# Antibody design against a cyclic-phosphate processing Receiver domain

The target is a cyclic-phosphate processing Receiver domain-containing protein from Stanwilliamsviridae.

Target sequence: MRVWLDDLREAPDGWLWLTSSHAAINWLEWARMMNVHPQVWSFDHDLGGDDTSRIVVLWMCEHNFWPVECKVHSANPVGIEWLRGMIQRYAPEGTLK

Starting antibody Fv, with each chain numbered sequentially: VH: EVQLVESGGGLVQPKGSLKLSCAASGFTFSKSIMNWVRQAPGKGLEWVARIYSKSLSYVTYYADSVKDRFTISRDDSQSMLYLQMNNLKTEDTAMYYCVRVAGPYWGQGTSVTVSS VL: DIQMTQSPASLSASVGETVTITCRASGNIRNLLAWFQQKQGKSPQLLVYNANNLLDGVPSRFSGSGSGTQYSLKINSLQPEDFGSYYCQHGLNPKQTFGGGTKLEIK

Backbone model:
Amino acid sequence: MRVWLDDLREAPDGWLWLTSSHAAINWLEWARMMNVHPQVWSFDHDLGGDDTSRIVVLWMCEHNFWPVECKVHSANPVGIEWLRGMIQRYAPEGTLK
Amino acid sequence: EVQLVESGGGLVQPKGSLKLSCAASGFTFSKSIMNWVRQAPGKGLEWVARIYSKSLSYVTYYADSVKDRFTISRDDSQSMLYLQMNNLKTEDTAMYYCVRVAGPYWGQGTSVTVSS
Amino acid sequence: DIQMTQSPASLSASVGETVTITCRASGNIRNLLAWFQQKQGKSPQLLVYNANNLLDGVPSRFSGSGSGTQYSLKINSLQPEDFGSYYCQHGLNPKQTFGGGTKLEIK
């Protein structure tokens, strides 16, 4: 399963397109219950209004439940630094691409 | 085994208040996202409120029908979920369920009747 | 806010028949849809998550389908234990609205 988290830019063909942190967390709660790890998760930082991907990464840290691979496709340099920094620090070695 | 046991329901008059409780066991409550869901007699399911974990800053959400009247809260040290219900209306009459989002797991419910 | 319209509200069918229940969302819910069964006097039980994934232990005669704004639960070859109420729920945002429900009764 490949997941594209972005409120504006459409997911590539064959990717699951999620548009909010809440949708992402709902999906992840079911995935964790079933022990189904995403193969790839690509994050935008800004998800519209005050919503961001930060809470999604915090959820992953809290449950120690990570995609096999994480990518960041945001145009927000502060957001990129935060997301990549958290993934690099807390996810298994090699998760961040 | 996951267990969720609701309590605190009862008969109350309109504009009254009631506090519901849910005792949780069998899982790490402090890391769990929790909901309240209700079901009026003979009616369908209605989501009421949601609270995130401490690590997610205890963010809360409410259905429009209960916003500003109901308050969801939690006590992670006691593994308790709460619903403070103020300014109750007859349309709040329902069975109230404590729900863990992961699973999901549902309690058996506690009954609230709002009647003059 | 996403509104869920579930149809039919009630349905009478005989054992062995095939039935379909539908949910329409007021906006694209990106397959974040669950189906629940509720038997009288019981808490709801999850059948299908993410539109088309059967929970382990759910009979294969149940199937979920759909995308975008329209989703369906199909029950092939109804069994006596399948009668009860069915609800859809979206997971797109924290306001996880349910459909109005479908009461499935034996004819």

All structures and binding changes described here are computational predictions, not experimental observations.

## Trial 1: Heavy S55D

Heavy Ser55, in CDR-H2, hydrogen-bonded to target Glu62 and rested against it. With aspartate there, predicted affinity fell sharply, and the starting design remained the baseline. The swap set two negative charges close together, and heavy Lys31 lost its hydrogen bond to the Glu62 backbone. Repulsion was the likely cause.

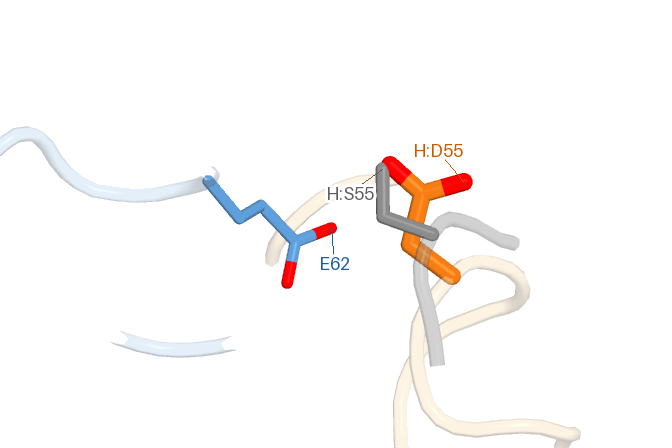
Heavy S55D beside target Glu62, with the old side chain in gray, the new one in orange and the target in blue. In every panel, a dashed line is a polar contact in that particular model; the discussion ignores those that don't recur across predictions.

## Trial 2: Heavy Y52F

Heavy Tyr52, also in CDR-H2, hydrogen-bonded to target His22 and lay against target Ile55. Phenylalanine was predicted to impair binding severely and was dropped. Its ring met His22 but left Ile55, and light Asn50 parted from target Trp30. Since only a hydroxyl was removed, the hydrogen bond probably served as an anchor.

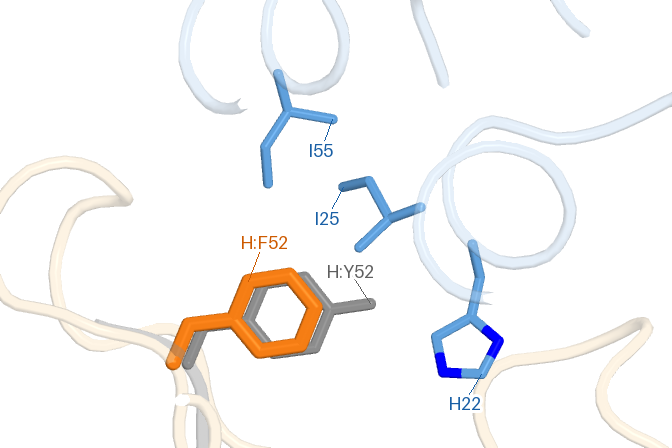
Heavy Y52F with target His22, Ile25 and Ile55.

## Trial 3: Heavy R50N

Heavy Arg50, in CDR-H2, formed a hydrogen bond with target Asn26. The asparagine variant was less likely to bind, by the model, so arginine stayed. Heavy Asn50 made no lasting contact, and light Asn50 again left target Trp30. Asparagine can form hydrogen bonds, but was presumably too short to reach.

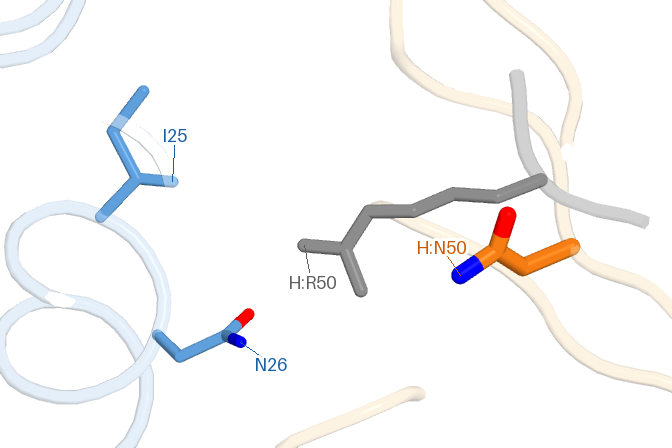
Heavy R50N with target Ile25 and Asn26.

## Trial 4: Heavy I33V

Heavy Ile33, in CDR-H1, only grazed target Ile25, Glu29 and Trp59. Shortening it to valine lowered predicted affinity, and the baseline stood. Valine did settle against Glu29, so the contacts offered no clear explanation.

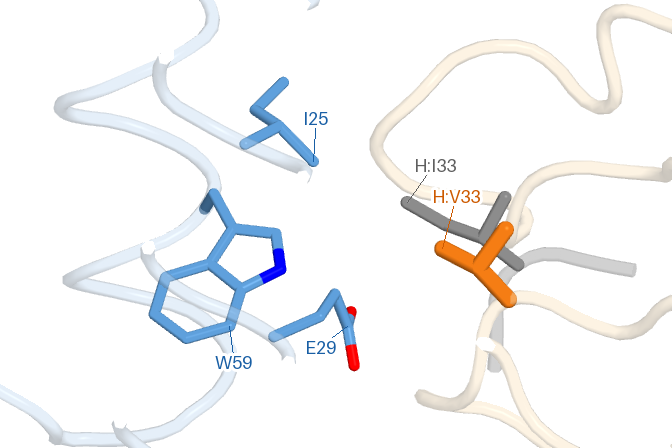
Heavy I33V with target Ile25, Glu29 and Trp59.

## Trial 5: Light G91A

Light Gly91, in CDR-L3, bonded to target Asn26 through its backbone. Alanine was predicted to improve binding and entered the baseline. It preserved the bond while adding close contact with Asn26 and target Trp30. The methyl group probably filled a small gap, and may also have steadied the loop.

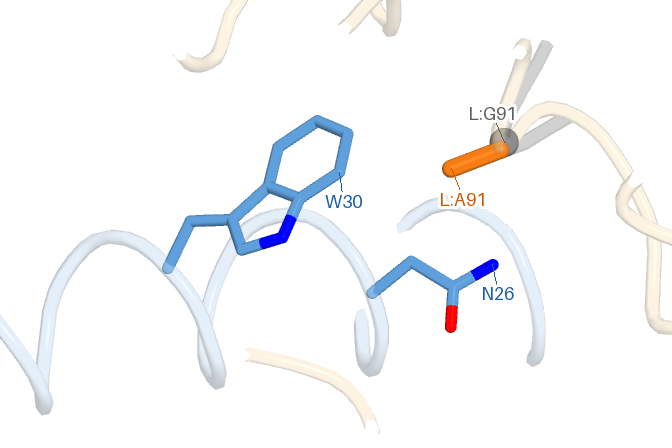
Light G91A with target Asn26 and Trp30.

## Trial 6: Heavy L56I and A102W, light L55F and Q96Y

Heavy Leu56 (CDR-H2) covered target Ile55, Leu58 and Trp59, while heavy Ala102 (CDR-H3) sat against target Glu29 and Trp30. Light Leu55 (CDR-L2) touched target Met34, and light Gln96 (CDR-L3) brushed target Asn26. Together, the four swaps were predicted to destabilize the complex, and none was kept.

Heavy Ile56 lost Leu58, and heavy Trp102 traded Glu29 for Asn26. Light Phe55 still met Met34, while light Tyr96 found no consistent partner. Three new aromatic rings thus added little contact, though no single swap could be blamed.

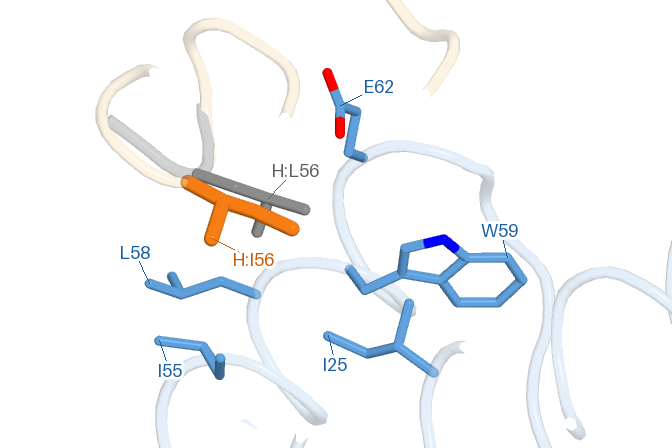
Heavy L56I with target Ile25, Ile55, Leu58, Trp59 and Glu62.

## Trial 7: Light P94A

Light Pro94, in CDR-L3, leaned on target His22. Predicted affinity rose with alanine, and this design became the baseline. Ala94 retained the contact, and neighboring light Asn93 gained a backbone hydrogen bond to target Asn26. Removing the proline ring may have freed the loop to make that bond.

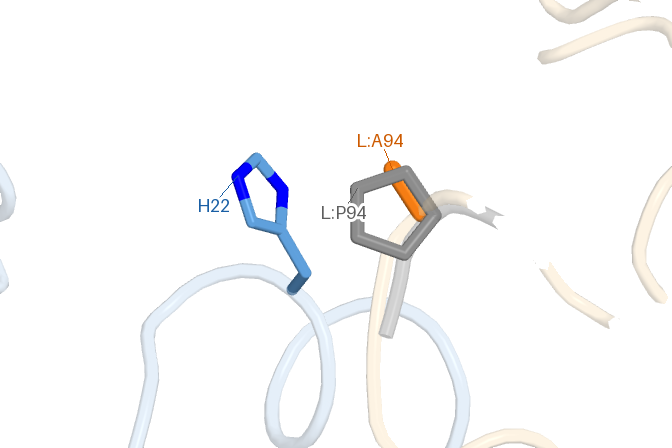
Light P94A with target His22.

## Trial 8: Light L32T

Light Leu32, in CDR-L1, nestled among target Leu18, Ala23 and Trp27. Threonine was predicted to destabilize the complex greatly and was rejected. Of the three contacts, only Ala23 survived.

The effects spread: light Ala91 switched its backbone bond from target Asn26 to Ser20, and heavy Tyr61 lost its bond to target His22. A small, polar side chain probably underfilled this hydrophobic patch and let the interface rearrange.

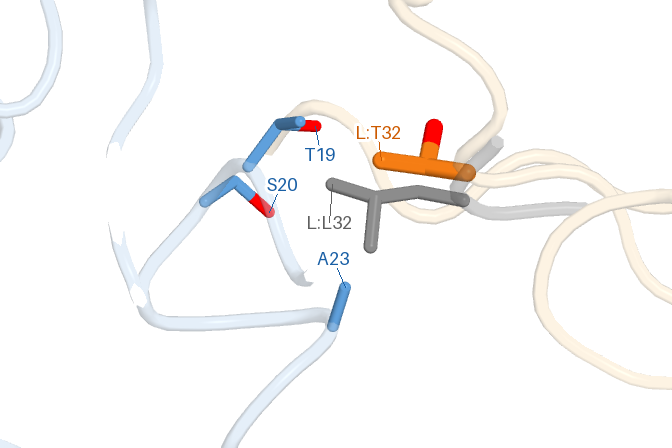
Light L32T with target Thr19, Ser20 and Ala23, the old binder overlaid on the new pose.

## Trial 9: Light N93T

Light Asn93, in CDR-L3, held target Asn26 by a backbone hydrogen bond. Threonine left predicted affinity essentially unchanged, and the baseline stayed as it was. The bond persisted, as might be expected of one made by the main chain.

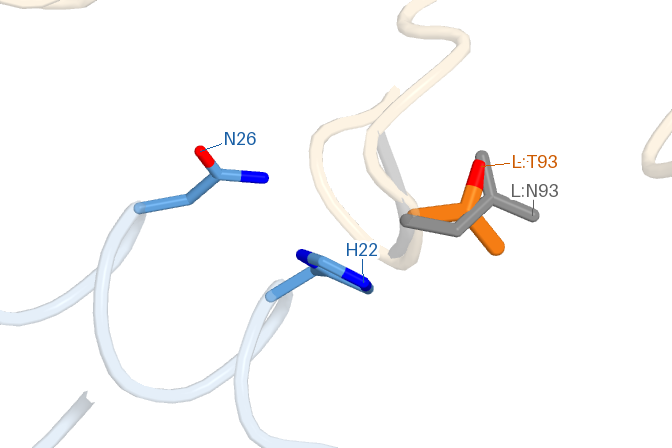
Light N93T with target His22 and Asn26.

## Trial 10: Heavy R100Q, light L32T, Y49L and L92V

Heavy Arg100 (CDR-H3) grazed target Met33, and light Leu92 (CDR-L3) grazed target Ser20, His22 and Ala23. Light Leu32 occupied the patch of target Leu18, Ala23 and Trp27, and framework residue light Tyr49 lay across target Trp30 and Met34. The combination was far less likely to bind, by the model, and was discarded.

The antibody shifted on the target. Heavy Gln100 gained a bond to target Glu29, but heavy Arg50 and Tyr61 lost their hydrogen bonds. Light Thr32 held only Ala23, light Leu49 moved to Trp27, and light Val92 remained marginal. L32T had been very costly alone and could account for much of the loss.

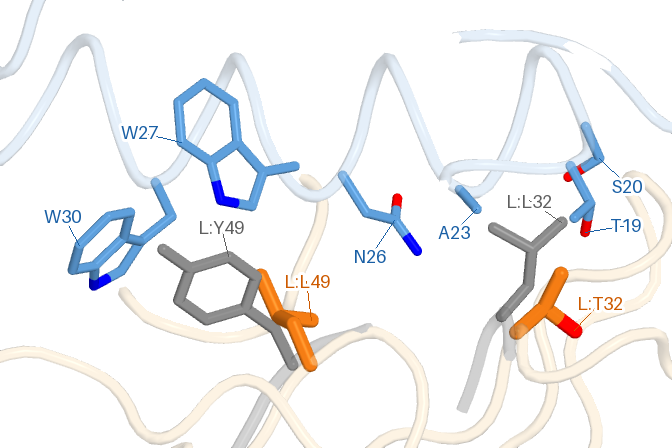
Light L32T and Y49L with target Thr19, Ser20, Ala23, Asn26, Trp27 and Trp30, the old binder overlaid on the new pose.

## Trial 11: Light R30H

Light Arg30, in CDR-L1, lay along target Trp17 and Thr19. Histidine made no appreciable difference to predicted binding and was not adopted. It kept both contacts and added a hydrogen bond to the Trp17 backbone. Arginine's full positive charge therefore seemed dispensable here.

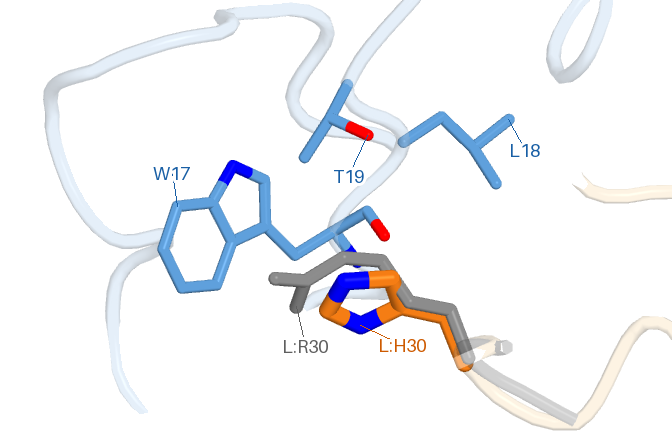
Light R30H with target Trp17, Leu18 and Thr19.

## Trial 12: Light L32F

This trial put phenylalanine in place of light Leu32, the partner of target Leu18, Ala23 and Trp27. Predicted affinity held about level, and leucine remained. The ring touched target Met1 and Trp27. Heavy Ile33 and Tyr52 gained packing, while heavy Lys31 and Tyr61 each lost a hydrogen bond. Taken with the threonine result, this suggested that the position needs hydrophobic bulk more than one exact shape.

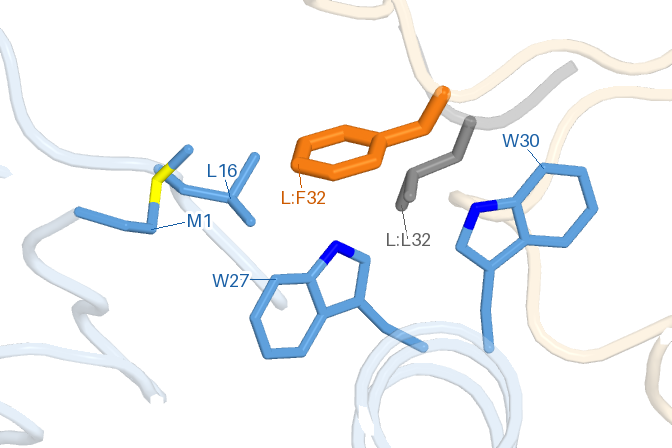
Light L32F with target Met1, Leu16, Trp27 and Trp30, the old binder overlaid on the new pose.

## Trial 13: Heavy S55R

Heavy Ser55, still hydrogen-bonded to target Glu62, was changed to arginine. The variant was about equal by the score and was not carried forward. Arg55 rested on Glu62 without forming a salt bridge. The serine's bond was apparently expendable, which supported charge repulsion as the trouble with aspartate.

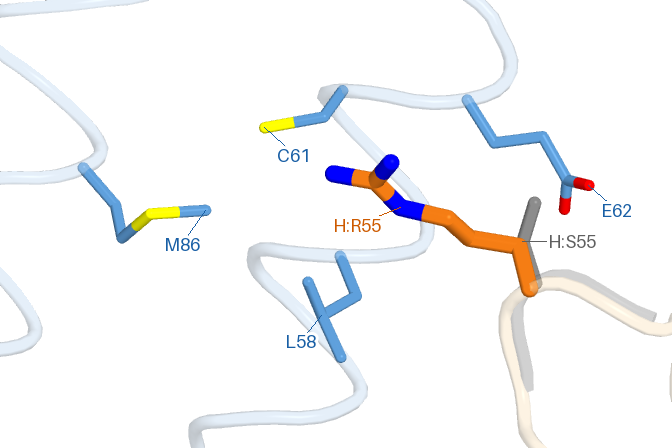
Heavy S55R with target Leu58, Cys61, Glu62 and Met86.

## Trial 14: Heavy S55L, S57G and A102G, light N93T

Heavy Ser55 bonded to target Glu62, while nearby heavy Ser57 had no regular partner. Heavy Ala102 touched target Glu29 and Trp30, and the backbone of light Asn93 bonded to target Asn26. This set was predicted to stabilize the complex, and all four swaps joined the baseline.

Heavy Leu55 gave up the hydrogen bond but packed against both Glu62 and target Leu58. Heavy Gly57 stayed clear of the target, heavy Gly102 only skimmed it, and light Thr93 kept the backbone bond. Light Leu55 also gained contact with target Met33. Wider hydrophobic coverage was a plausible reason, but only N93T had been tested alone, with neutral effect, so the credit could not be divided.

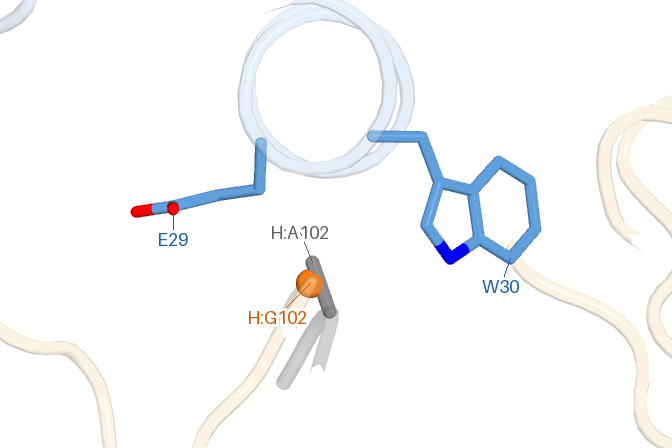
Heavy A102G with target Glu29 and Trp30.

## Trial 15: Light L55I

Light Leu55, in CDR-L2, now rested on target Met33. Isoleucine was predicted to leave binding much the same, so the baseline was retained. It made the same contact, suggesting that either aliphatic shape suits the flexible methionine.

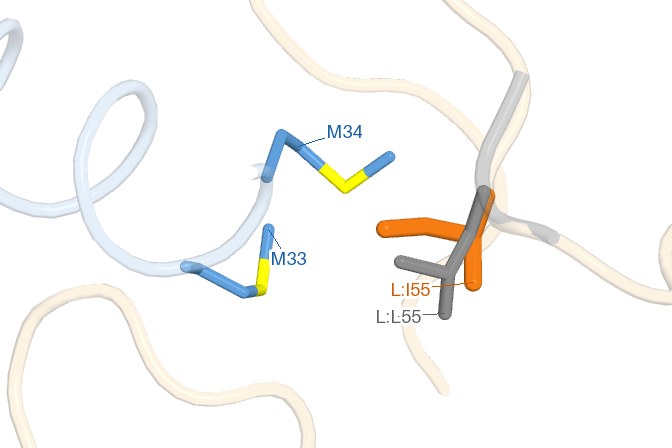
Light L55I with target Met33 and Met34.

## Trial 16: Light T93V

Light Thr93 reached target Asn26 through a backbone hydrogen bond. Valine was predicted to impair binding, and threonine stayed. The bond survived, and light Leu92 even gained a backbone bond to target Ser20, so the contacts did not explain the decline. Because asparagine and threonine had performed alike, the loop may prefer a polar side chain here.

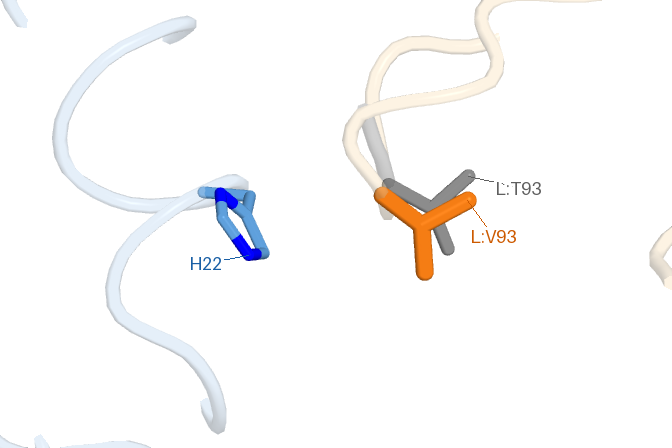
Light T93V with target His22.

## The resulting design

The best design came from trial 14: VH: EVQLVESGGGLVQPKGSLKLSCAASGFTFSKSIMNWVRQAPGKGLEWVARIYSKLLGYVTYYADSVKDRFTISRDDSQSMLYLQMNNLKTEDTAMYYCVRVGGPYWGQGTSVTVSS VL: DIQMTQSPASLSASVGETVTITCRASGNIRNLLAWFQQKQGKSPQLLVYNANNLLDGVPSRFSGSGSGTQYSLKINSLQPEDFGSYYCQHALTAKQTFGGGTKLEIK

It carried heavy S55L, S57G and A102G with light G91A, N93T and P94A. Its predicted binding was far better than that of the start, and its interface was modelled with confidence.

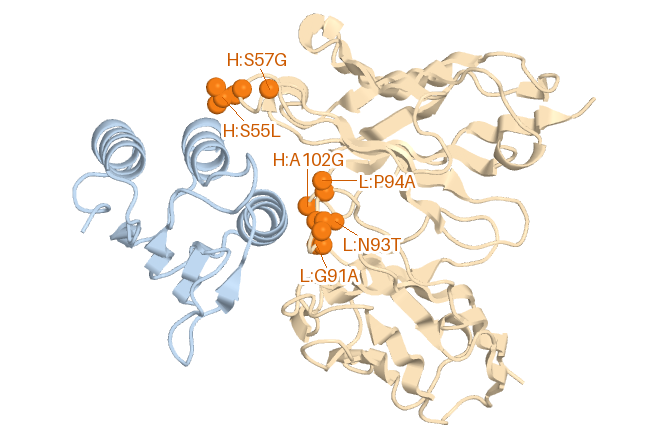
The final complex, with the target in pale blue, the binder in pale orange and side chains that differ from the start as orange spheres.

## What the target wants

The predictions favored a polar core around helical target residues His22 and Asn26. His22 paired with heavy Tyr52 and Tyr61, and Asn26 with the long side chain of heavy Arg50 and the backbone of light residues 91 and 93. In CDR-L3, the model preferred alanine at 91 and 94 and a polar residue at 93.

Around that core, the favored contacts were mostly hydrophobic. Target Leu18, Ala23 and Trp27 called for a bulky nonpolar residue at light 32. Target Trp30, Met33 and Met34 were covered by light residues including Tyr49, Leu55 and Ala91, and target Ile55, Leu58 and Trp59 by heavy Leu55 and Leu56. Target Glu62 took hydrogen bonds from heavy Lys31 and Ser53.

The predictions argued against an acid at heavy 55, removing the hydroxyl of heavy Tyr52, shortening heavy Arg50 or Ile33, a small polar residue at light 32, and valine at light 93.